The target is the acyl carrier protein of Thermomonas.

Target sequence: MQTTDIFEALSALVVERYGTPATPLEPGTRQSDLAIDSILMLDLLMDIEDRFGFRFRSMELPRDPALSDLVALIESSLAAARPGH

Starting antibody Fv, with each chain numbered sequentially: VH: EVQLQQSGPELVKPGASVKMSCKASGYTFTSYSINWVKQSHGKSLEWIGRIRPRNGKTFYNQKFKGKATLTVDKSSRTAHMELRSLTSADSALYFCVRGFTEGEHGTTYWGQGTTVTVSS VL: DILLTQSPAILSVSPGERVSFSCRASQSVVFLLHWYQQRTNGSPRLVIKYASTLESGIPSRFSGSGSGTDFTLSINSVESEDIADYYCQQTFSRSRTFGGGTKLEIK

Here is the predicted structure of the unmutated complex.
Amino acid sequence: MQTTDIFEALSALVVERYGTPATPLEPGTRQSDLAIDSILMLDLLMDIEDRFGFRFRSMELPRDPALSDLVALIESSLAAARPGH
Amino acid sequence: EVQLQQSGPELVKPGASVKMSCKASGYTFTSYSINWVKQSHGKSLEWIGRIRPRNGKTFYNQKFKGKATLTVDKSSRTAHMELRSLTSADSALYFCVRGFTEGEHGTTYWGQGTTVTVSS
Amino acid sequence: DILLTQSPAILSVSPGERVSFSCRASQSVVFLLHWYQQRTNGSPRLVIKYASTLESGIPSRFSGSGSGTDFTLSINSVESEDIADYYCQQTFSRSRTFGGGTKLEIK
Repeated sequence: MQTTDIFEALSALVVERYGTPATPLEPGTRQSDLAIDSILMLDLLMDIEDRFGFRFRSMELPRDPALSDLVALIESSLAAARPGH
Repeated sequence: EVQLQQSGPELVKPGASVKMSCKASGYTFTSYSINWVKQSHGKSLEWIGRIRPRNGKTFYNQKFKGKATLTVDKSSRTAHMELRSLTSADSALYFCVRGFTEGEHGTTYWGQGTTVTVSS
Repeated sequence: DILLTQSPAILSVSPGERVSFSCRASQSVVFLLHWYQQRTNGSPRLVIKYASTLESGIPSRFSGSGSGTDFTLSINSVESEDIADYYCQQTFSRSRTFGGGTKLEIK
């Protein structure tokens, strides 16, 4: 799987939860651009865990994270979950 | 060891409701979603919905909205599914499932299933 | 809902043969496609996750491939314990779906 595949899956989740945005989602789209407060962000992170089938080991994100920050977190978590392919 | 122990078989009449249970052990109950799956006599599998024990938030397959209701009791580490207005089409084997996760062998855990038989 | 079409409905093979199971999605599920094995009177168990990742404790004769809409589960040398029904499942959309299943039989 590639970073663009993760972004595609994450973007689908965001659209399902918050509706189709006026402009297409981009890796640089930020939490503030989506009008997601901290409670909604925690709920989004739990949905990511459910959809991708893992738990975040660390949820260290910068302030007002971009979708690319979430992709990186997902990517690192999926790499740790692989049993030795 | 992670286990999901489901309640026993149910024989019910059309129009009735049934509530089945799924008792979890061997892991932190509030950290993982519980999914429910219907297996019909022809062996087809249908996802019914899932519930997050932490906050009780549910997500349903549209086909099962109004038919199924998912709840949890955190103190007993038990998930419940209620099926209402039963018809013969609801006769099936029903599984509760904990999804796969990193850090606990990355696998799914399925209950043994609860058989529901709807007969007049 | 995303429709998953499995083919064939039944695979009948001799021990030691290679077999392949097909799953096609009605739209891309990227890599969020998983394979389950269900033996008679048993609950399903996860065999392959994320299209190609072998689940812990599953024999190495099992493998998965594909992305997007076309996915394959393979067993490179079938053993009698592999007699089961096999299902694909997608988790790309909120409404998770399963394929109709493929039954593996030994001649």

All structures here are models, and each effect on binding is a computed judgment of the modelled interface, not a measurement.

The first mutant changes VL Val30 to Gly in CDR-L1, where the valine rests against Asp5 and Glu8 on a helix of the target. The substitution is predicted to impair binding severely. No reliable bound arrangement emerges, so the mutant's contacts cannot be read. Glycine removes the side chain and loosens the backbone, and either could undo a close fit. The starting design remains the baseline.

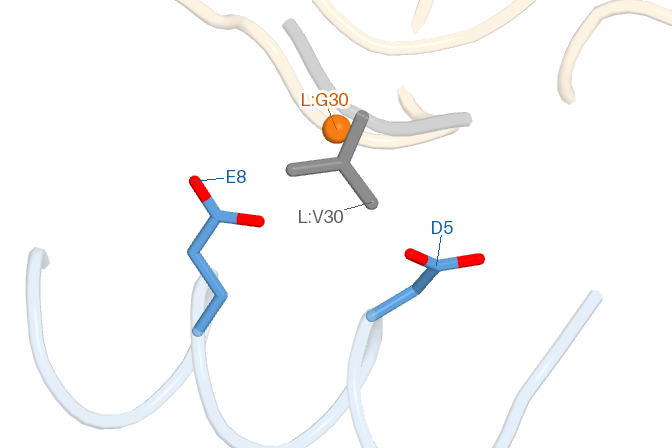
VL Val30 to Gly beside target Asp5 and Glu8, with the old side chain in gray, the new residue in orange and the target's residues in blue. Only one of the repeated predictions is pictured each time, with dashes for its possible hydrogen bonds; only those that persist from model to model count as bonds in the text.

The next mutant pairs VH Arg52 to Tyr in CDR-H2 with VH Glu102 to Leu in CDR-H3. The arginine forms salt bridges with target Asp43 and Asp50 and lies against Met46, while the glutamate only grazes the target's Gly53, Phe54 and Arg55. The pair ranks lower and is dropped. Tyr52 keeps the Met46 contact without the salt bridges. Leu102 meets target Gly53, Phe54 and Leu78, with a hydrogen bond between its backbone and that of Gly53. Losing a positive charge beside an acidic helix may outweigh these gains, though the two effects cannot be separated.

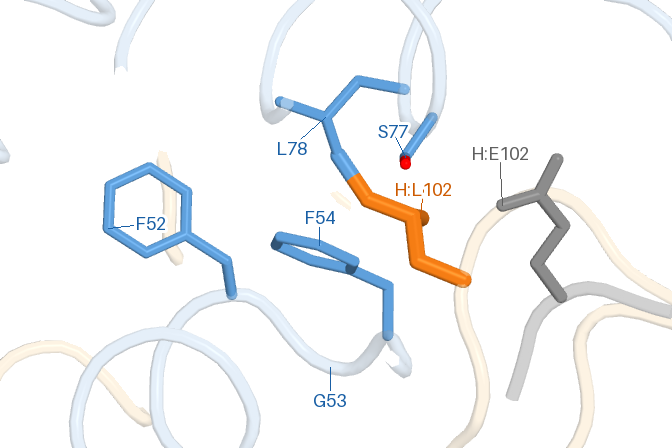
VH Glu102 to Leu near target Gly53, Phe54 and Leu78, with the old binder laid onto the new pose.

VH Ser33 to Phe, in CDR-H1, replaces a serine that hydrogen-bonds to target Asp50. This mutant is predicted to bind far worse, and the baseline stands. Its placement on the target is uncertain. Phenylalanine cannot supply the hydrogen bond, and its ring probably crowds an aspartate that VH Arg50 and Arg52 also engage.

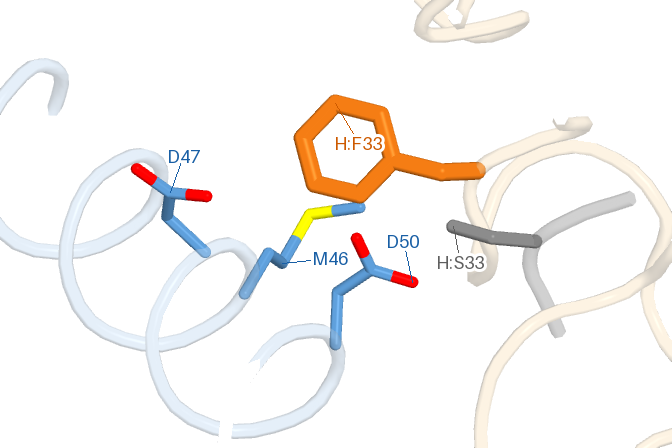
VH Ser33 to Phe with target Met46, Asp47 and Asp50.

In CDR-L3, VL Phe92 to Tyr alters a ring that lies over target Ala9 and Ala12, at a position whose backbone hydrogen-bonds to target Arg51. The mutant outperforms the baseline in silico and takes its place. Tyrosine makes the same contacts, so they do not explain the gain. Its hydroxyl might suit a partly exposed site, but that is conjecture.

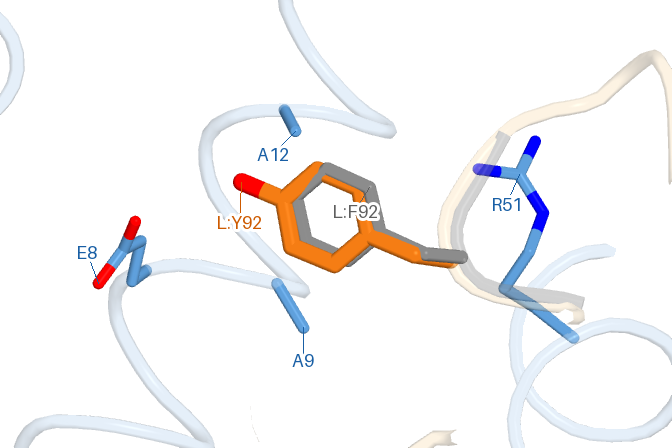
VL Phe92 to Tyr with target Glu8, Ala9, Ala12 and Arg51.

VL Val30 to Ala returns to the residue that sits against target Asp5 and Glu8. It ranks far lower and is not kept. As with glycine, the complex cannot be modelled with confidence. Alanine does not loosen the backbone as glycine does, which suggests that valine's branched side chain itself matters. Even acidic residues offer nonpolar carbons for such a group to lean on.

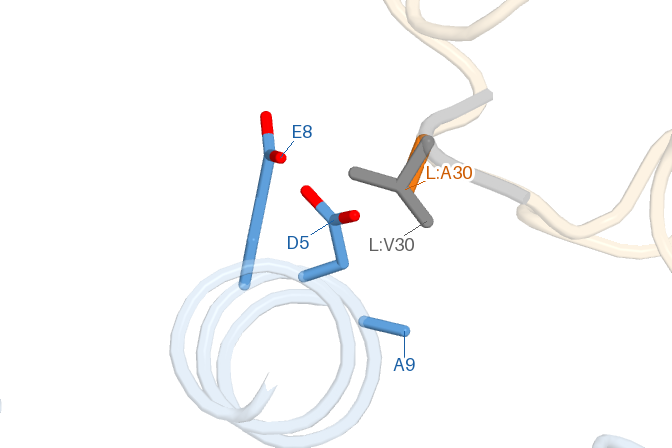
VL Val30 to Ala with target Asp5, Glu8 and Ala9.

VH Glu102 to Arg reverses the charge of a residue in only glancing contact with target Gly53 and Arg55. A large loss of binding is predicted, leaving the baseline unchanged. The mutant has no trustworthy pose, but repulsion from target Arg55 and nearby Arg57 is a plausible cause. A residue that hardly touches the target may still be sensitive to the charges around it.

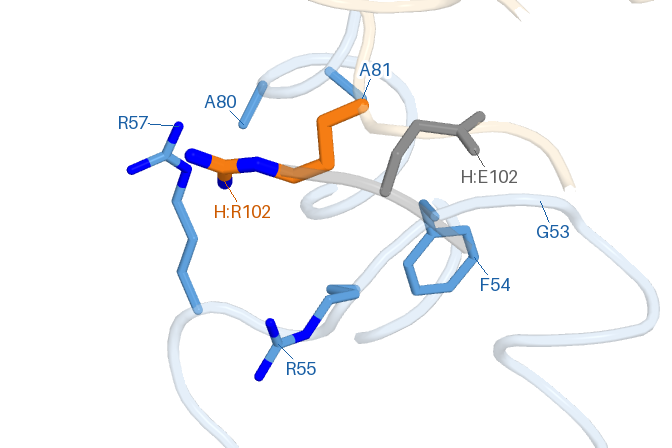
VH Glu102 to Arg near target Gly53, Arg55 and Arg57, with the mutant laid onto the earlier design's pose.

Another mutant combines VH Phe100 to Tyr in CDR-H3 with VL Arg96 to Pro in CDR-L3. The phenylalanine leans on target Gly53, and the arginine hydrogen-bonds to the backbone of target Asp50. The pair ranks about level with the baseline, and neither substitution is carried forward. Tyr100 contacts target Glu49, Gly53 and Phe54 and hydrogen-bonds to Asp50, whereas Pro96 makes no consistent contact. VL Arg94 also settles against target Glu16 in a salt bridge. Gains and losses may cancel, or both substitutions may matter little.

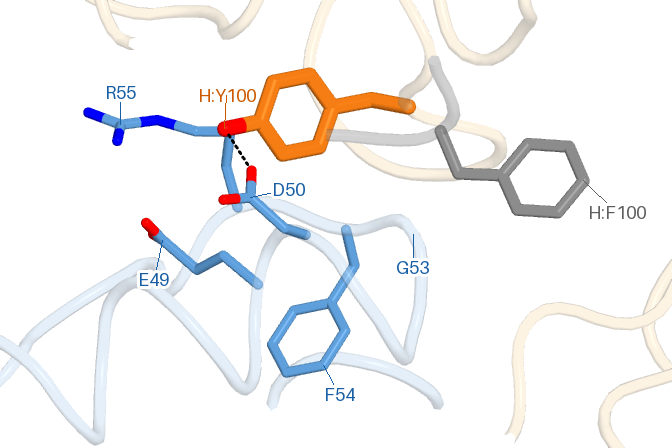
VH Phe100 to Tyr with target Glu49, Asp50, Gly53 and Phe54.

VH Gly99 to Arg puts a long side chain at a CDR-H3 position that has no regular contact with the target. It is predicted to improve binding, and this mutant becomes the baseline. Arg99 reaches target Asp50 and forms a salt bridge, which probably accounts for the gain even though VL Arg94 now lies near the like charge of target Arg17. The contrast with VH position 102 is useful: in the same loop, one arginine finds an acid while the other would face a basic stretch.

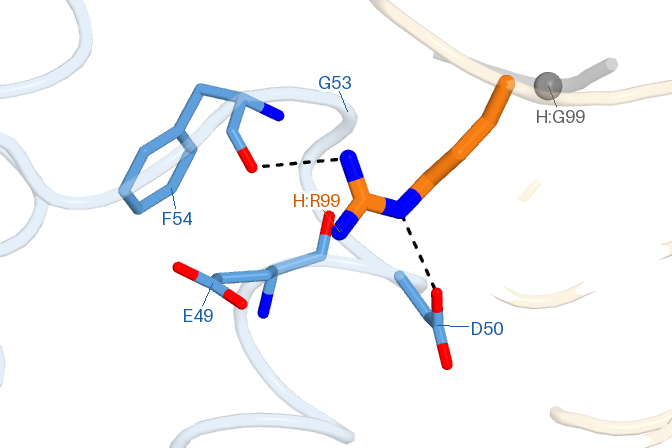
VH Gly99 to Arg with target Glu49, Asp50, Gly53 and Phe54.

VL Tyr92 to Lys exchanges the ring over target Ala9 and Ala12 for a flexible, charged chain. The mutant underperforms in silico and is set aside. Lys92 retains the backbone hydrogen bond to target Arg51 but leaves the alanines. VL Val30 and Thr91 pick up contacts with target Ala9 and Arg51 respectively, while VH Arg50 and Arg52 lose their salt bridges to target Asp47. A positive charge may be unwelcome so near the alanines and Arg51.

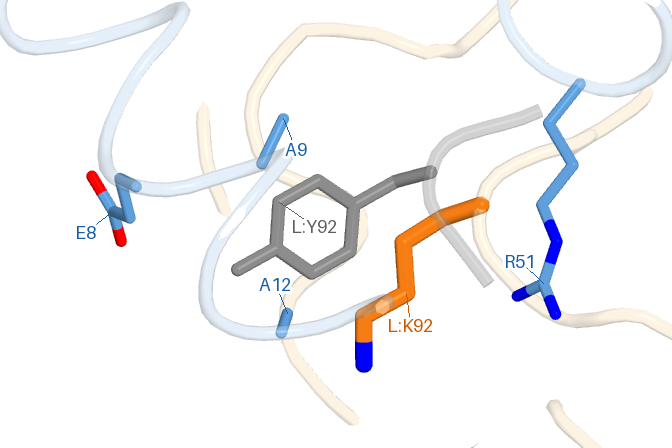
VL Tyr92 to Lys with target Glu8, Ala9, Ala12 and Arg51.

VL Val30 to Tyr brings a larger residue to the spot against target Asp5 and Glu8. Predicted binding is much worse, so valine stays. Tyr30 touches Glu8 and Ala9 but no longer Asp5. Elsewhere, VH Arg99 gains a hydrogen bond to the target's Arg51 backbone, but VH Arg52 loses its salt bridge to Asp47 and VL Arg94 its backbone hydrogen bond to Glu16. With both smaller and larger residues faring badly, this site appears to need something close to valine's size and shape.

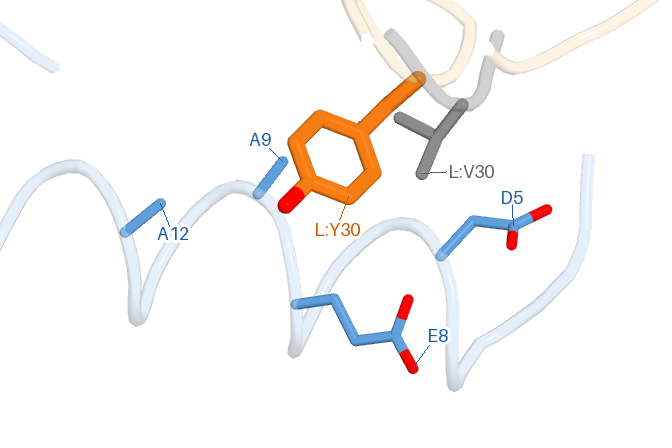
VL Val30 to Tyr with target Asp5, Glu8, Ala9 and Ala12.

VH Arg52 to Met changes a residue that, in the current baseline, lies against target Met46, pairs with Asp47 and comes near Arg17. The mutant ranks lower and is discarded. Met52 keeps only the Met46 contact, and VL Arg94 and Arg96 rearrange their polar contacts, the latter forming a salt bridge with target Asp50. Methionine and tyrosine both preserve the nonpolar contact at position 52, so the positive charge is probably what they lack.

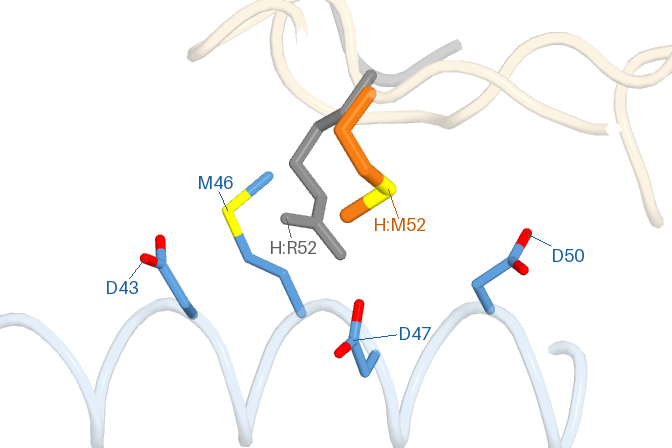
VH Arg52 to Met with target Asp43, Met46, Asp47 and Asp50.

VL Tyr92 to Gly removes the side chain covering target Ala9 and Ala12 altogether. Predicted binding is essentially unchanged, and the baseline keeps tyrosine. The backbone hydrogen bond to target Arg51 survives, VL Val30 and Thr91 make the same new contacts as in the lysine mutant, and VH Arg99 bonds to the target's Arg51 backbone. The salt bridges to Asp47 vanish here too, so their loss alone cannot explain the lysine result. The ring seems dispensable, and lysine's own charge becomes the likelier problem.

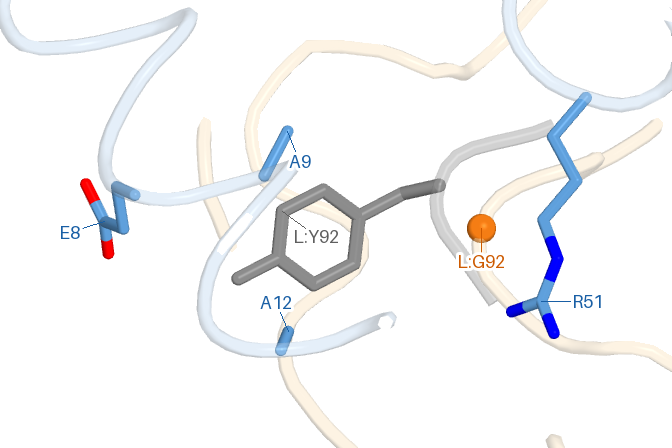
VL Tyr92 to Gly with target Glu8, Ala9, Ala12 and Arg51.

VL Phe31 to Val, in CDR-L1, shrinks a side chain nestled among target Met1, Asp5, Ile6 and Phe52. This is predicted to impair binding greatly, and phenylalanine is retained. Val31 still touches Met1 and Asp5 but falls short of Ile6 and Phe52, and a new contact between VL Leu32 and target Arg51 does not make up the difference. This hydrophobic patch apparently requires the reach and breadth of a ring.

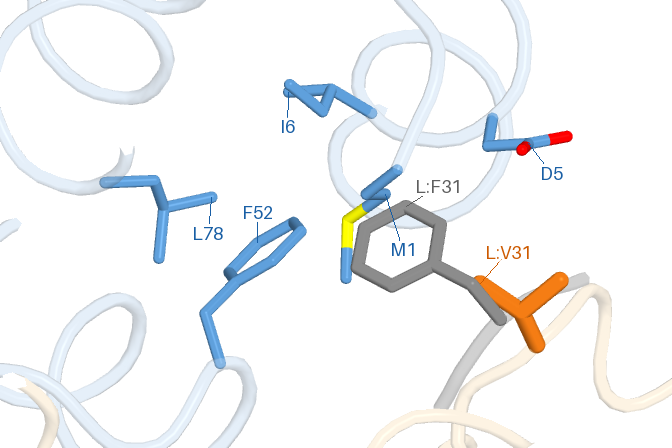
VL Phe31 to Val with target Met1, Asp5, Ile6, Phe52 and Leu78.

VL Tyr50 to Trp in CDR-L2 comes together with VL Ser93 to Asp in CDR-L3. The tyrosine contacts target Met1 and Phe52 and hydrogen-bonds to the backbone at Phe52 and Gly53, while the serine just brushes target Glu16 and Arg51. The mutant is predicted to bind better, and both substitutions enter the baseline. Trp50 spreads over Met1, Leu78, Ala81 and Arg82 and keeps the bond to the Phe52 backbone, whereas Asp93 remains marginal. The backbones of VH Ser31 and VL Thr91 gain hydrogen bonds to target Arg55 and Arg51 respectively, and VL Arg94 is no longer close to target Arg17. The broader ring could be responsible, but so could an added negative charge near Arg51, and neither is tested alone.

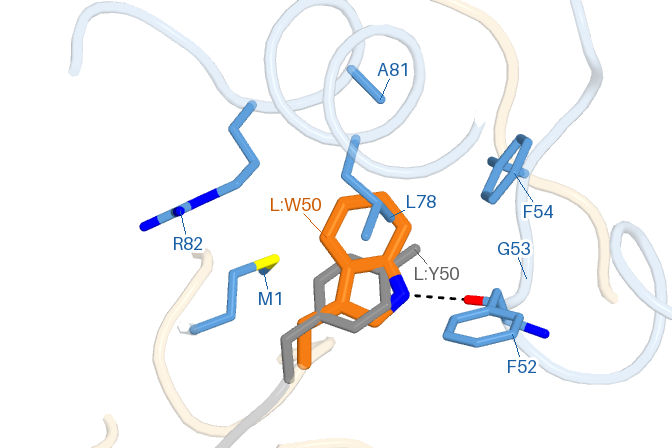
VL Tyr50 to Trp with target Met1, Phe52, Leu78, Ala81 and Arg82.

VL Arg94 to Ser shortens a CDR-L3 residue that lies along target Glu16 and hydrogen-bonds to it through its own backbone. The mutant ranks about the same, and arginine stays. Ser94 gives up the side-chain contact but keeps the hydrogen bond, while VH Arg99 gains one to the target's Asp50 backbone. The main chain probably does most of the work at position 94.

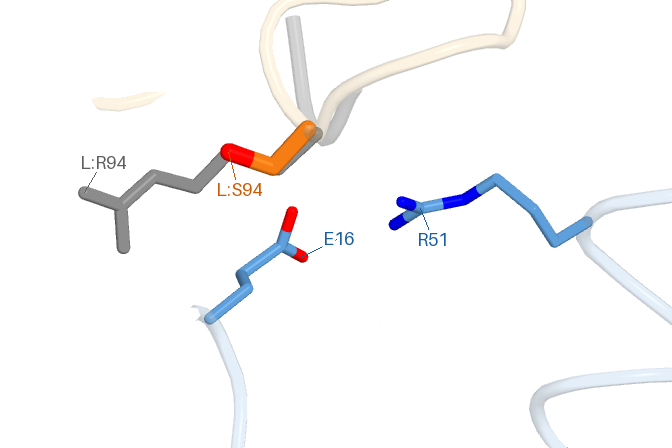
VL Arg94 to Ser with target Glu16 and Arg51.

The best design overall carries VH Gly99 to Arg, VL Tyr50 to Trp, VL Phe92 to Tyr and VL Ser93 to Asp. It ranks far higher than the starting antibody, and its interface is modelled with confidence.

Final sequence: VH: EVQLQQSGPELVKPGASVKMSCKASGYTFTSYSINWVKQSHGKSLEWIGRIRPRNGKTFYNQKFKGKATLTVDKSSRTAHMELRSLTSADSALYFCVRRFTEGEHGTTYWGQGTTVTVSS VL: DILLTQSPAILSVSPGERVSFSCRASQSVVFLLHWYQQRTNGSPRLVIKWASTLESGIPSRFSGSGSGTDFTLSINSVESEDIADYYCQQTYDRSRTFGGGTKLEIK

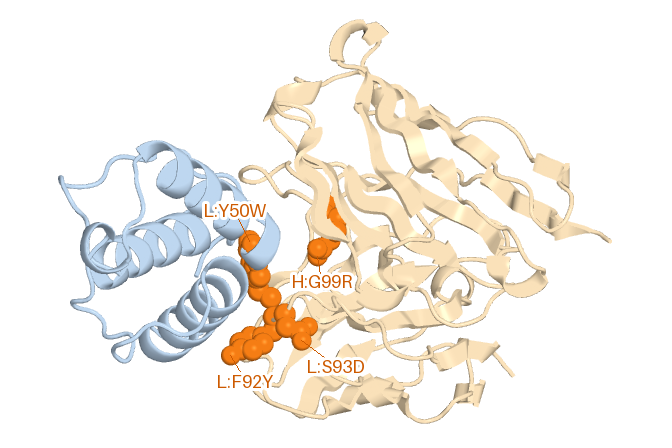
The whole final complex, with the target in pale blue, the binder in pale orange and the side chains that differ from the start as orange spheres.

The predictions favor a binder that meets the target's acidic helix, at Asp43, Asp47 and Asp50, with positive charge and small hydrogen-bonding groups. VH Arg50, Arg52 and Lys57 supply the charge, and VH Ser33 the hydrogen bond. Arginine is also preferred to glycine at VH 99, although its salt bridge is not a consistent feature of the final model.

At the hydrophobic surface around target Met1, Ile6, Phe52 and Leu78, they favor large aromatic residues: phenylalanine at VL 31 and, on evidence shared with VL Asp93, tryptophan at VL 50. Beside target Asp5 and Glu8, valine at VL 30 outranks every alternative tried. VL 92 and 94 hold target Arg51 and Glu16 through backbone hydrogen bonds and tolerate small side chains, though tyrosine ranks above phenylalanine at 92.

The changes the predictions argue against are shrinking VL Phe31, resizing VL Val30, putting a bulky ring at VH 33, removing the charge at VH 52, and placing positive residues at VH 102 or VL 92, where the target has arginines of its own.